Client: A leucine on one strand of my target lies beneath both CDR1 and CDR3 of the starting nanobody. The target is a MarR family winged helix-turn-helix transcriptional regulator from Rhizobium.

Target: MIEPESIGFLIAETARLQRSEFEKRIAGAGFELTPGEARALLVIGNRSGCRQNEIAEKMGVEPMTMSGYIDKLESLELVARLPDPTDRRARNVVMTPKAEPMLAEIRQLAKMLLSDMVSEMAEGEREALHSALKIVKAALVSMSASRDAE

Starting nanobody: QVQLVESGGGLVQAGGSLRLSCAASGNIADVGIYGWYRQTPGSQRELVATIARGGFTGAGNTNYVDSVKGRFTISGDNAKNTVYLQMSSLKPEDTAVYYCNLLEYDFGRKETYDYWGQGTQVTVSS

A model of the two together, with the target as the first chain:
């Protein structure tokens, strides 16, 4: 093999570089949010009403870090915490209408980053990459689910 | 100050369908969670389904009690401040008074408020 880099390395490195570029674009846009807080808003906006600990797991962050992100978003009235109807000890994080314009701007930055990342790829290459990454993701999810079930 | 009004109850044969509506009116906060509960005589109200309400377009997070999963669907229309419960494959055991609930957060007062409707009767005959 002449290629020095494995698929595993490329996945990790491109994810790191993508996040770094996203953070730079968020910082440059002048939002009243850190990159971590903006990413939290994206995750919350994708499924309003999820439990706080579930959001933390999806983001791969510690509960205290997640609590800090939500504190900031709540102070700006972008989200609210409400008791979970099925478990009073849990909190659901619900996005407010005030968050919609900011979330739309953040989503646009993410969309433009994706467009820039794949601008030199042919349509068939983009489709193949998307399909391959879905397969890899499904396998990783399955491995995690099997371990938790043991 | 919020008022919830349920409608759409009635008598239906087992295996049939009904759609309940809950219209919210008054000074509704921007964020909350709607719930449907049901109660038979001599029992406590039990949760049936919930849906989050906020500034998100599309459906919020939903939850269902196991006995109705796959048969009932909760949905909302934020423009009409209305939540629905589509009930399918109804069983005599689903016979109850169905109540709408809204749990909302008021940023100005930093308090959670809990509102209930008067209920609508659903009767499923065998």
């Amino acid at each position: 093999m002449i290629e020095p880099e494995s698929i595993g390395f490329l996945i990790a490195e491109t994810a790191r570089l993508q996040r770094s570029e996203f953070e730079k674009r968020i910082a440059g846009a002048g939002f009243e949010l850190t990159p971590g807080e903006a990413r939290a808003l994206l995750v919350i906006g994708n499924r309003s009403g999820c439990r706080q600990n579930e959001i933390a797991e999806k983001m791969g962050v510690e509960p205290m870090t997640m609590s800090g992100y939500i504190d900031k978003l709540e102070s700006l009235e972008l989200v609210a915490r409400l008791p979970d109807p099925t478990d009073r000890r849990a909190r659901n994080v619900v996005m407010t209408p005030k968050a919609e314009p900011m979330l739309a701007e953040i989503r646009q930055l993410a969309k433009m980053l994706l467009s820039d990342m794949v601008s030199e790829m042919a349509e068939g290459e983009r489709e193949a990459l998307h399909s391959a990454l879905k397969i890899v993701k499904a396998a990783l999810v399955s491995m995690s689910a099997s371990r938790d079930a043991e | 100050q919020v008022q919830l009004v349920e409608s759409g109850g009635g008598l239906v044969q087992a295996g049939g369908s009904l759609r309940l509506s809950c219209a919210a009116s008054g000074n509704i906060a921007d964020v909350g969670i709607y719930g449907w509960y049901r109660q038979t005589p001599g029992s406590q109200r039990e949760l049936v389904a919930t849906i989050a309400r906020g500034g998100f377009t599309g459906a919020g997070n939903t939850n269902y009690v196991d006995s109705v999963k796959g048969r009932f669907t909760i949905s909302g229309d934020n423009a009409k401040n209305t939540v629905y419960l589509q009930m399918s494959s109804l069983k005599p055991e689903d016979t109850a008074v169905y109540y709408c609930n809204l749990l909302e957060y008021d940023f100005g007062r930093k308090e959670t408020y809990d509102y209930w409707g008067q209920g609508t009767q659903v009767t499923v005959s065998s």

Consultant: That is target L82, numbering each chain sequentially rather than by an antibody scheme. Every structure and every shift in binding discussed here is a computed prediction, unconfirmed by measurement.

Client: What does binder F107R, in CDR3, do?

Consultant: It scores below the start, our reference. The phenylalanine rests against target E77, A80 and T96. Arginine keeps T96 and forms a salt bridge with E77, but both it and binder V31 lose A80. The ring's packing seems worth more than the charge pair.

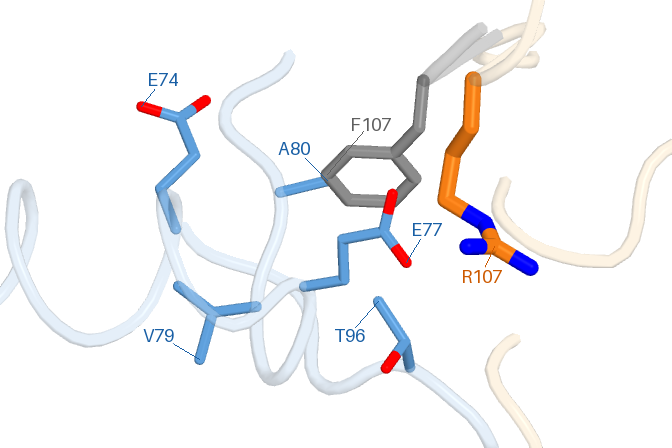
Binder F107R near target E77, A80 and T96, with the old side chain gray, the new one orange and target residues blue. Dashes in these pictures mark polar contacts in a single prediction; a bond that most other predictions lack is treated as absent in the text.

Client: And F56L, in CDR2?

Consultant: The calculation favors it, so it becomes the reference. Leucine leaves the ring's partners, target S48 and M95, to lie against E100 and make a backbone hydrogen bond there. Binder R53 and A59 gain hydrogen bonds with target S48, and binder T57 with target R107. A smaller side chain may let the loop settle differently.

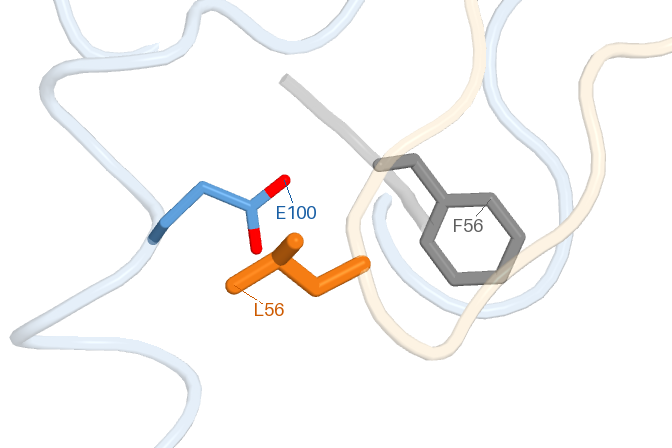
Binder F56L beside target E100, with the old binder laid onto the new pose.

Client: How does V31M fare in CDR1?

Consultant: It scores far below the reference. Of the valine's partners, target A80, V94 and T96, methionine keeps only T96. The pose shifts, adding hydrogen bonds to target P85 and R88 but pulling binder I33 off N92 and V94. The longer chain probably fits poorly against these strands.

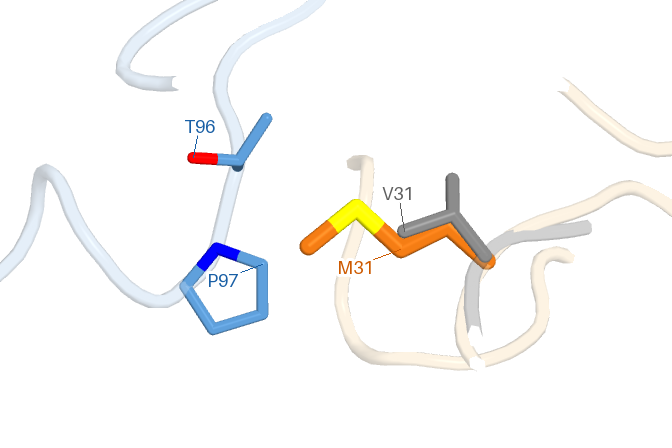
Binder V31M near target T96 and P97, with the old binder laid onto the new pose.

Client: What about F107R with L56 in place?

Consultant: Again it is disfavored. This arginine meets only target T96, giving up the ring's contacts with E77 and A80 without any salt bridge in return.

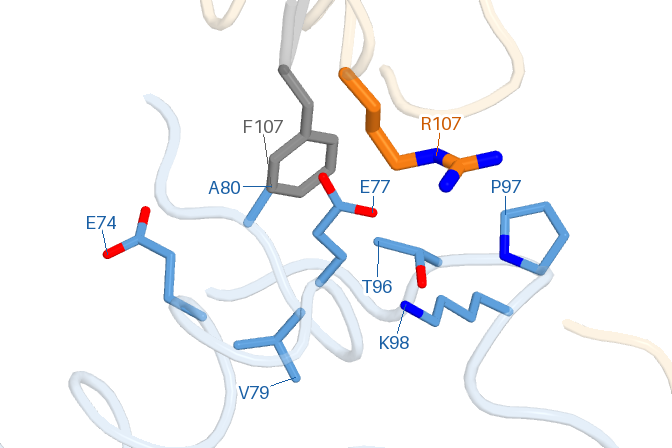
Binder F107R near target E77, A80, T96 and P97.

Client: And binder L103H, in CDR3?

Consultant: That replacement scores below the reference. Leucine covers target L82 and P83, while histidine retains just L82. A polar ring is probably a poorer match for these nonpolar residues.

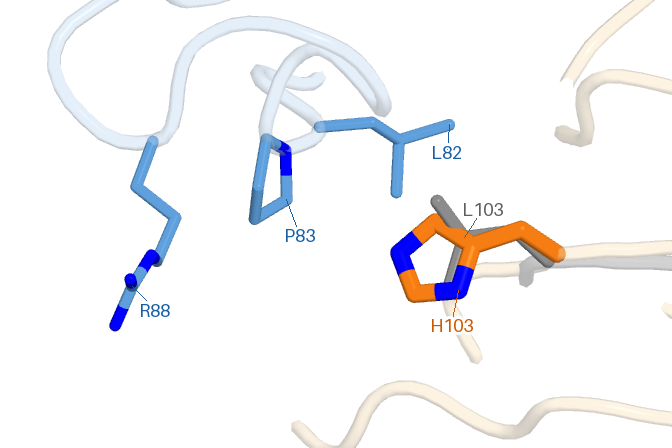
Binder L103H with target L82, P83 and R88.

Client: Suppose L56M and F107E come together?

Consultant: The pair is strongly disfavored. Methionine keeps the backbone bond to target E100 but loses the packing. Glutamate only grazes T96, abandoning A80 and E77, whose like charge may repel it. Binder R53 also loses target S48, and binder L103 loses L82. Neither replacement can be blamed alone.

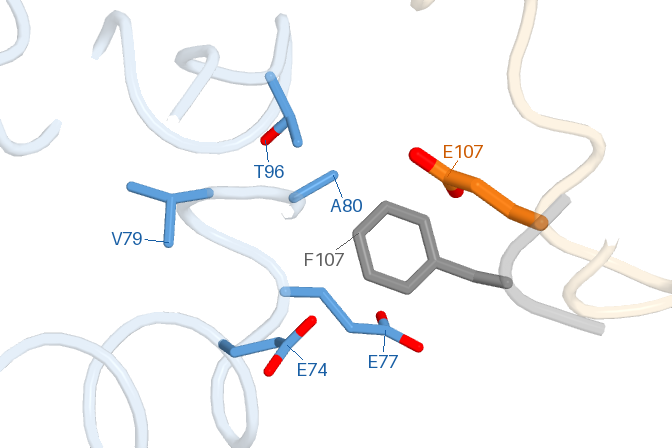
Binder F107E near target E77, A80 and T96.

Client: What happens with D30P, in CDR1?

Consultant: It scores about level, and the reference stays. Proline leans on target P97 as aspartate does, suggesting that the charge matters little.

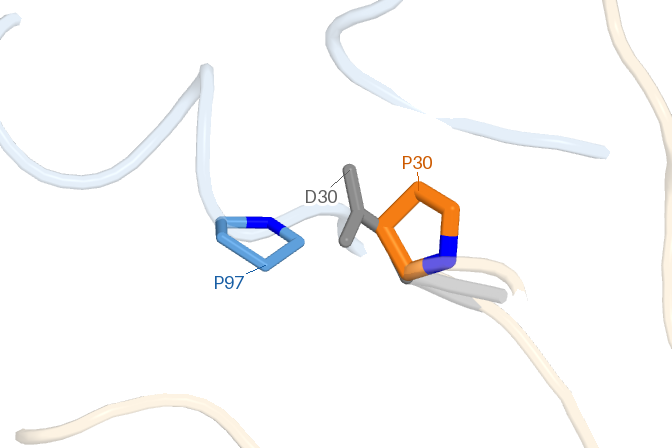
Binder D30P beside target P97.

Client: And D30G?

Consultant: Glycine scores above the reference and is carried forward. It merely brushes target P97 and M95, and binder V31 loses V94, but binder A59 gains a backbone hydrogen bond with target N46. Added flexibility might help, though the local contacts don't explain the gain.

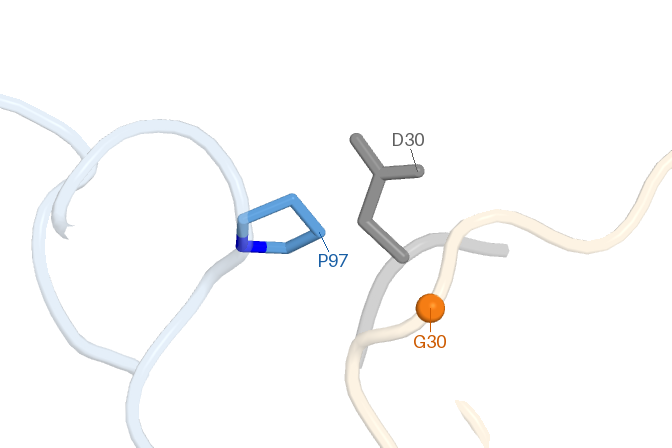
Binder D30G beside target P97.

Client: How about binder T57D with L103F?

Consultant: The calculation disfavors this trial. Phenylalanine sits more fully on target L82 and P83 than leucine now does, but aspartate drops threonine's hydrogen bond to target R107, despite their opposite charges. Binder L56 and A59 lose their backbone bonds to E100 and N46. Those losses may outweigh the packing, though the replacements aren't tested separately.

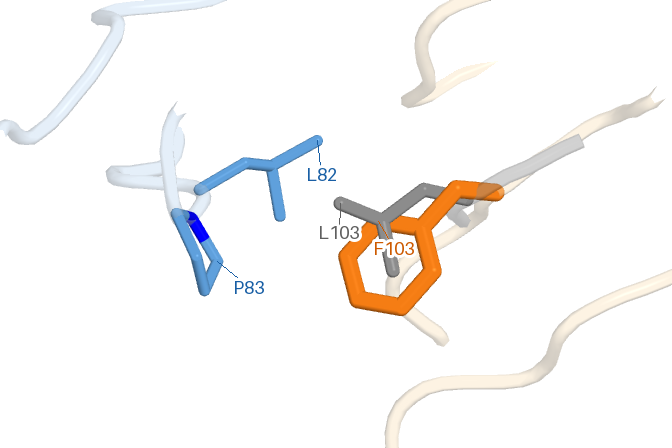
Binder L103F with target L82 and P83.

Client: What of binder E104L, in CDR3?

Consultant: It falls far below the reference. Glutamate hardly reaches target L82, and leucine makes no lasting contact. Elsewhere, binder I33 loses target V94, and CDR2 loses bonds to S48 and N46. Direct contacts can't explain so large a drop; glutamate may support the loop's shape.

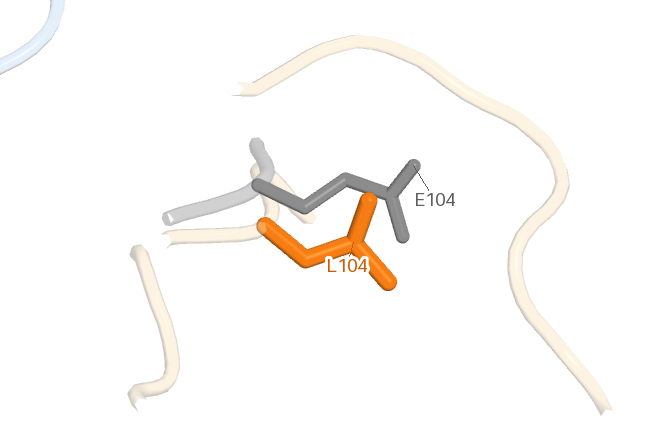
Binder E104L, with no target residue close enough to draw.

Client: And I33Y, in CDR1?

Consultant: Tyrosine is heavily disfavored. Isoleucine nestles among target L82, P85, N92 and V94, whereas the ring holds only L82 and P85. The pose shifts, and CDR2 loses its grip on E100 and a bond to S48. The space appears too tight for tyrosine.

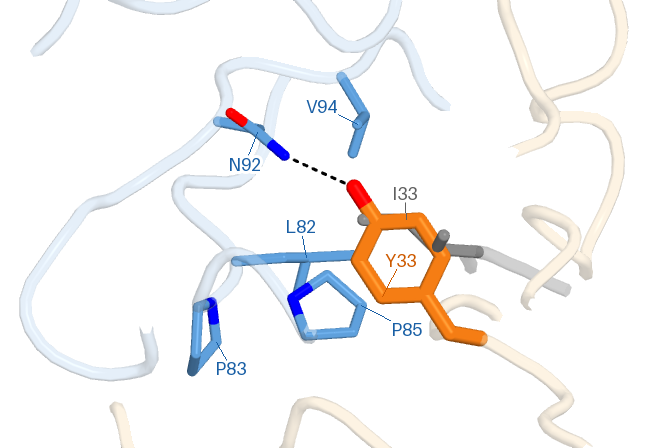
Binder I33Y among target L82, P83, P85, N92 and V94.

Client: What do R53I and G58W do together in CDR2?

Consultant: They score above the reference and both carry forward. Isoleucine gives up arginine's backbone bond to target S48. Where glycine only skims the surface, tryptophan spreads across target G45, S48, M95, T96, E100 and L103. Binder T57 adds hydrogen bonds with target E100 and R107, while A59 loses N46. Burying the large ring plausibly helps, but no variant separates the replacements.

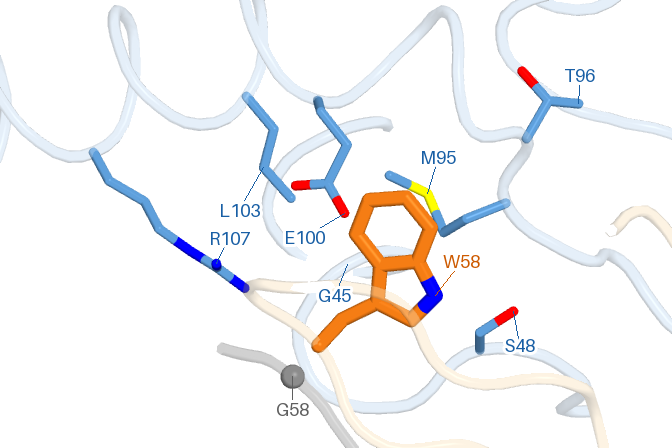
Binder G58W among target G45, S48, M95, T96, E100, L103 and R107.

Client: And binder L103K with Y105L, in CDR3?

Consultant: Together they score far below the reference. Both original residues cover target L82; lysine scarcely meets it, and the new leucine keeps only tyrosine's other partner, A80. Binder T57 also loses its added bonds. Uncovering L82 is a likely cost, though each replacement's share is unknown.

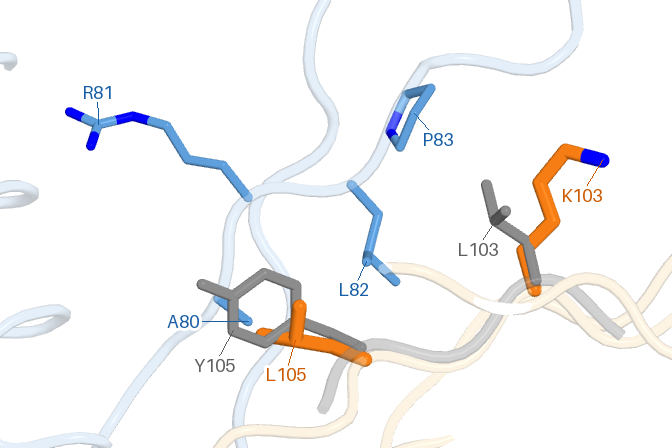
Binder L103K and Y105L with target A80, R81, L82 and P83.

Client: How does T50H, in CDR2, compare?

Consultant: The calculation strongly disfavors it. Histidine contacts target P85 just as threonine does, yet binder T57 loses its hydrogen bonds to target E100 and R107. The extra bulk may displace the loop.

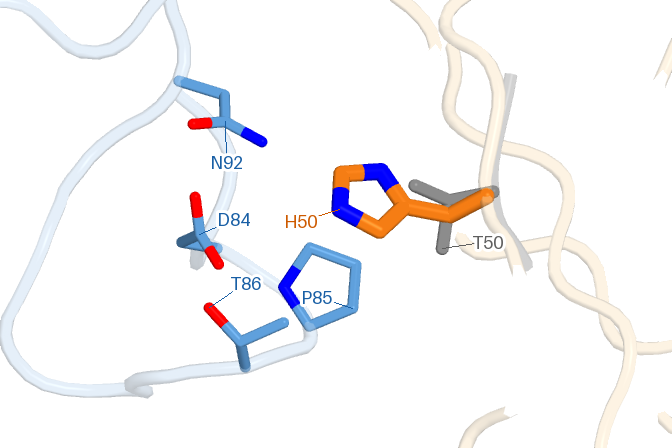
Binder T50H near target D84, P85, T86 and N92.

Client: And binder F107S?

Consultant: Serine scores far below the reference. It keeps no stable hold on target E77, A80 or T96, and binder T57 again loses its added bonds. It is presumably too small to stand in for the ring.

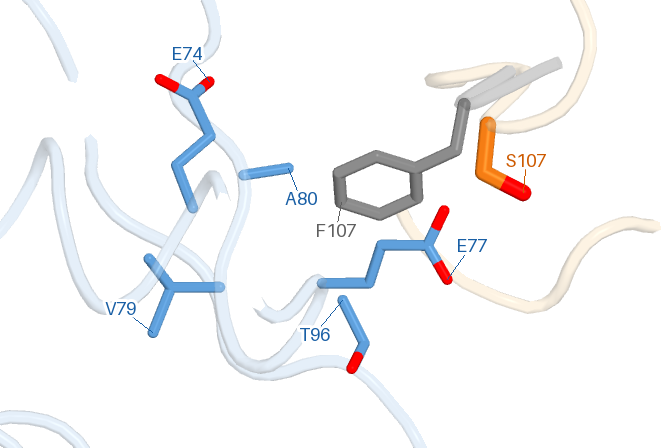
Binder F107S near target E77, A80 and T96.

Client: Which design comes out best?

Consultant: The one carrying D30G, R53I, F56L and G58W. It scores far above the start, with a confidently predicted interface.

Final nanobody: QVQLVESGGGLVQAGGSLRLSCAASGNIAGVGIYGWYRQTPGSQRELVATIAIGGLTWAGNTNYVDSVKGRFTISGDNAKNTVYLQMSSLKPEDTAVYYCNLLEYDFGRKETYDYWGQGTQVTVSS

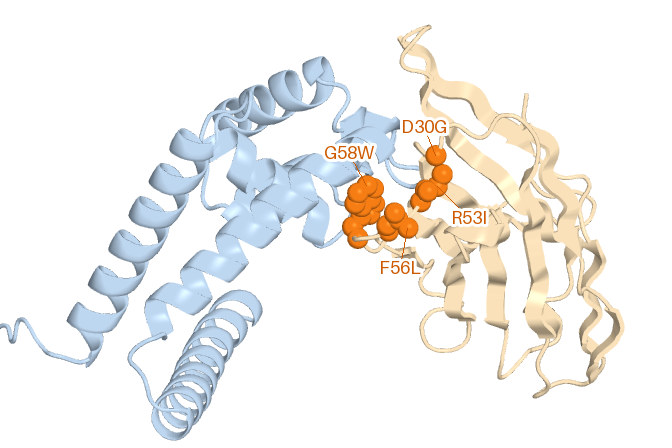
The whole final complex, target pale blue and binder pale orange, with side chains that differ from the start as orange spheres.

Client: So what does this target want from a binder?

Consultant: The predictions favor nonpolar cover over its strands: compact, branched binder V31 at target T96 and I33 at L82, N92 and V94, with binder L103 and Y105 also covering L82. They prefer aromatic binder F107 against target E77, A80 and T96, a small T50 at target P85, and glycine at binder position 30.

In CDR2, they favor leucine at 56 against target E100, threonine at 57 bonding to target E100 and R107, and tryptophan at 58 against target M95 and L103, the tryptophan tested only alongside I53. The backbones of binder A59 and N61 bond with target S48.

They argue against extra bulk at binder 31, 33 and 50, and against polar or charged replacements at binder 103 and 107, even where a salt bridge forms. They also favor keeping binder E104, despite its minimal contact with the target.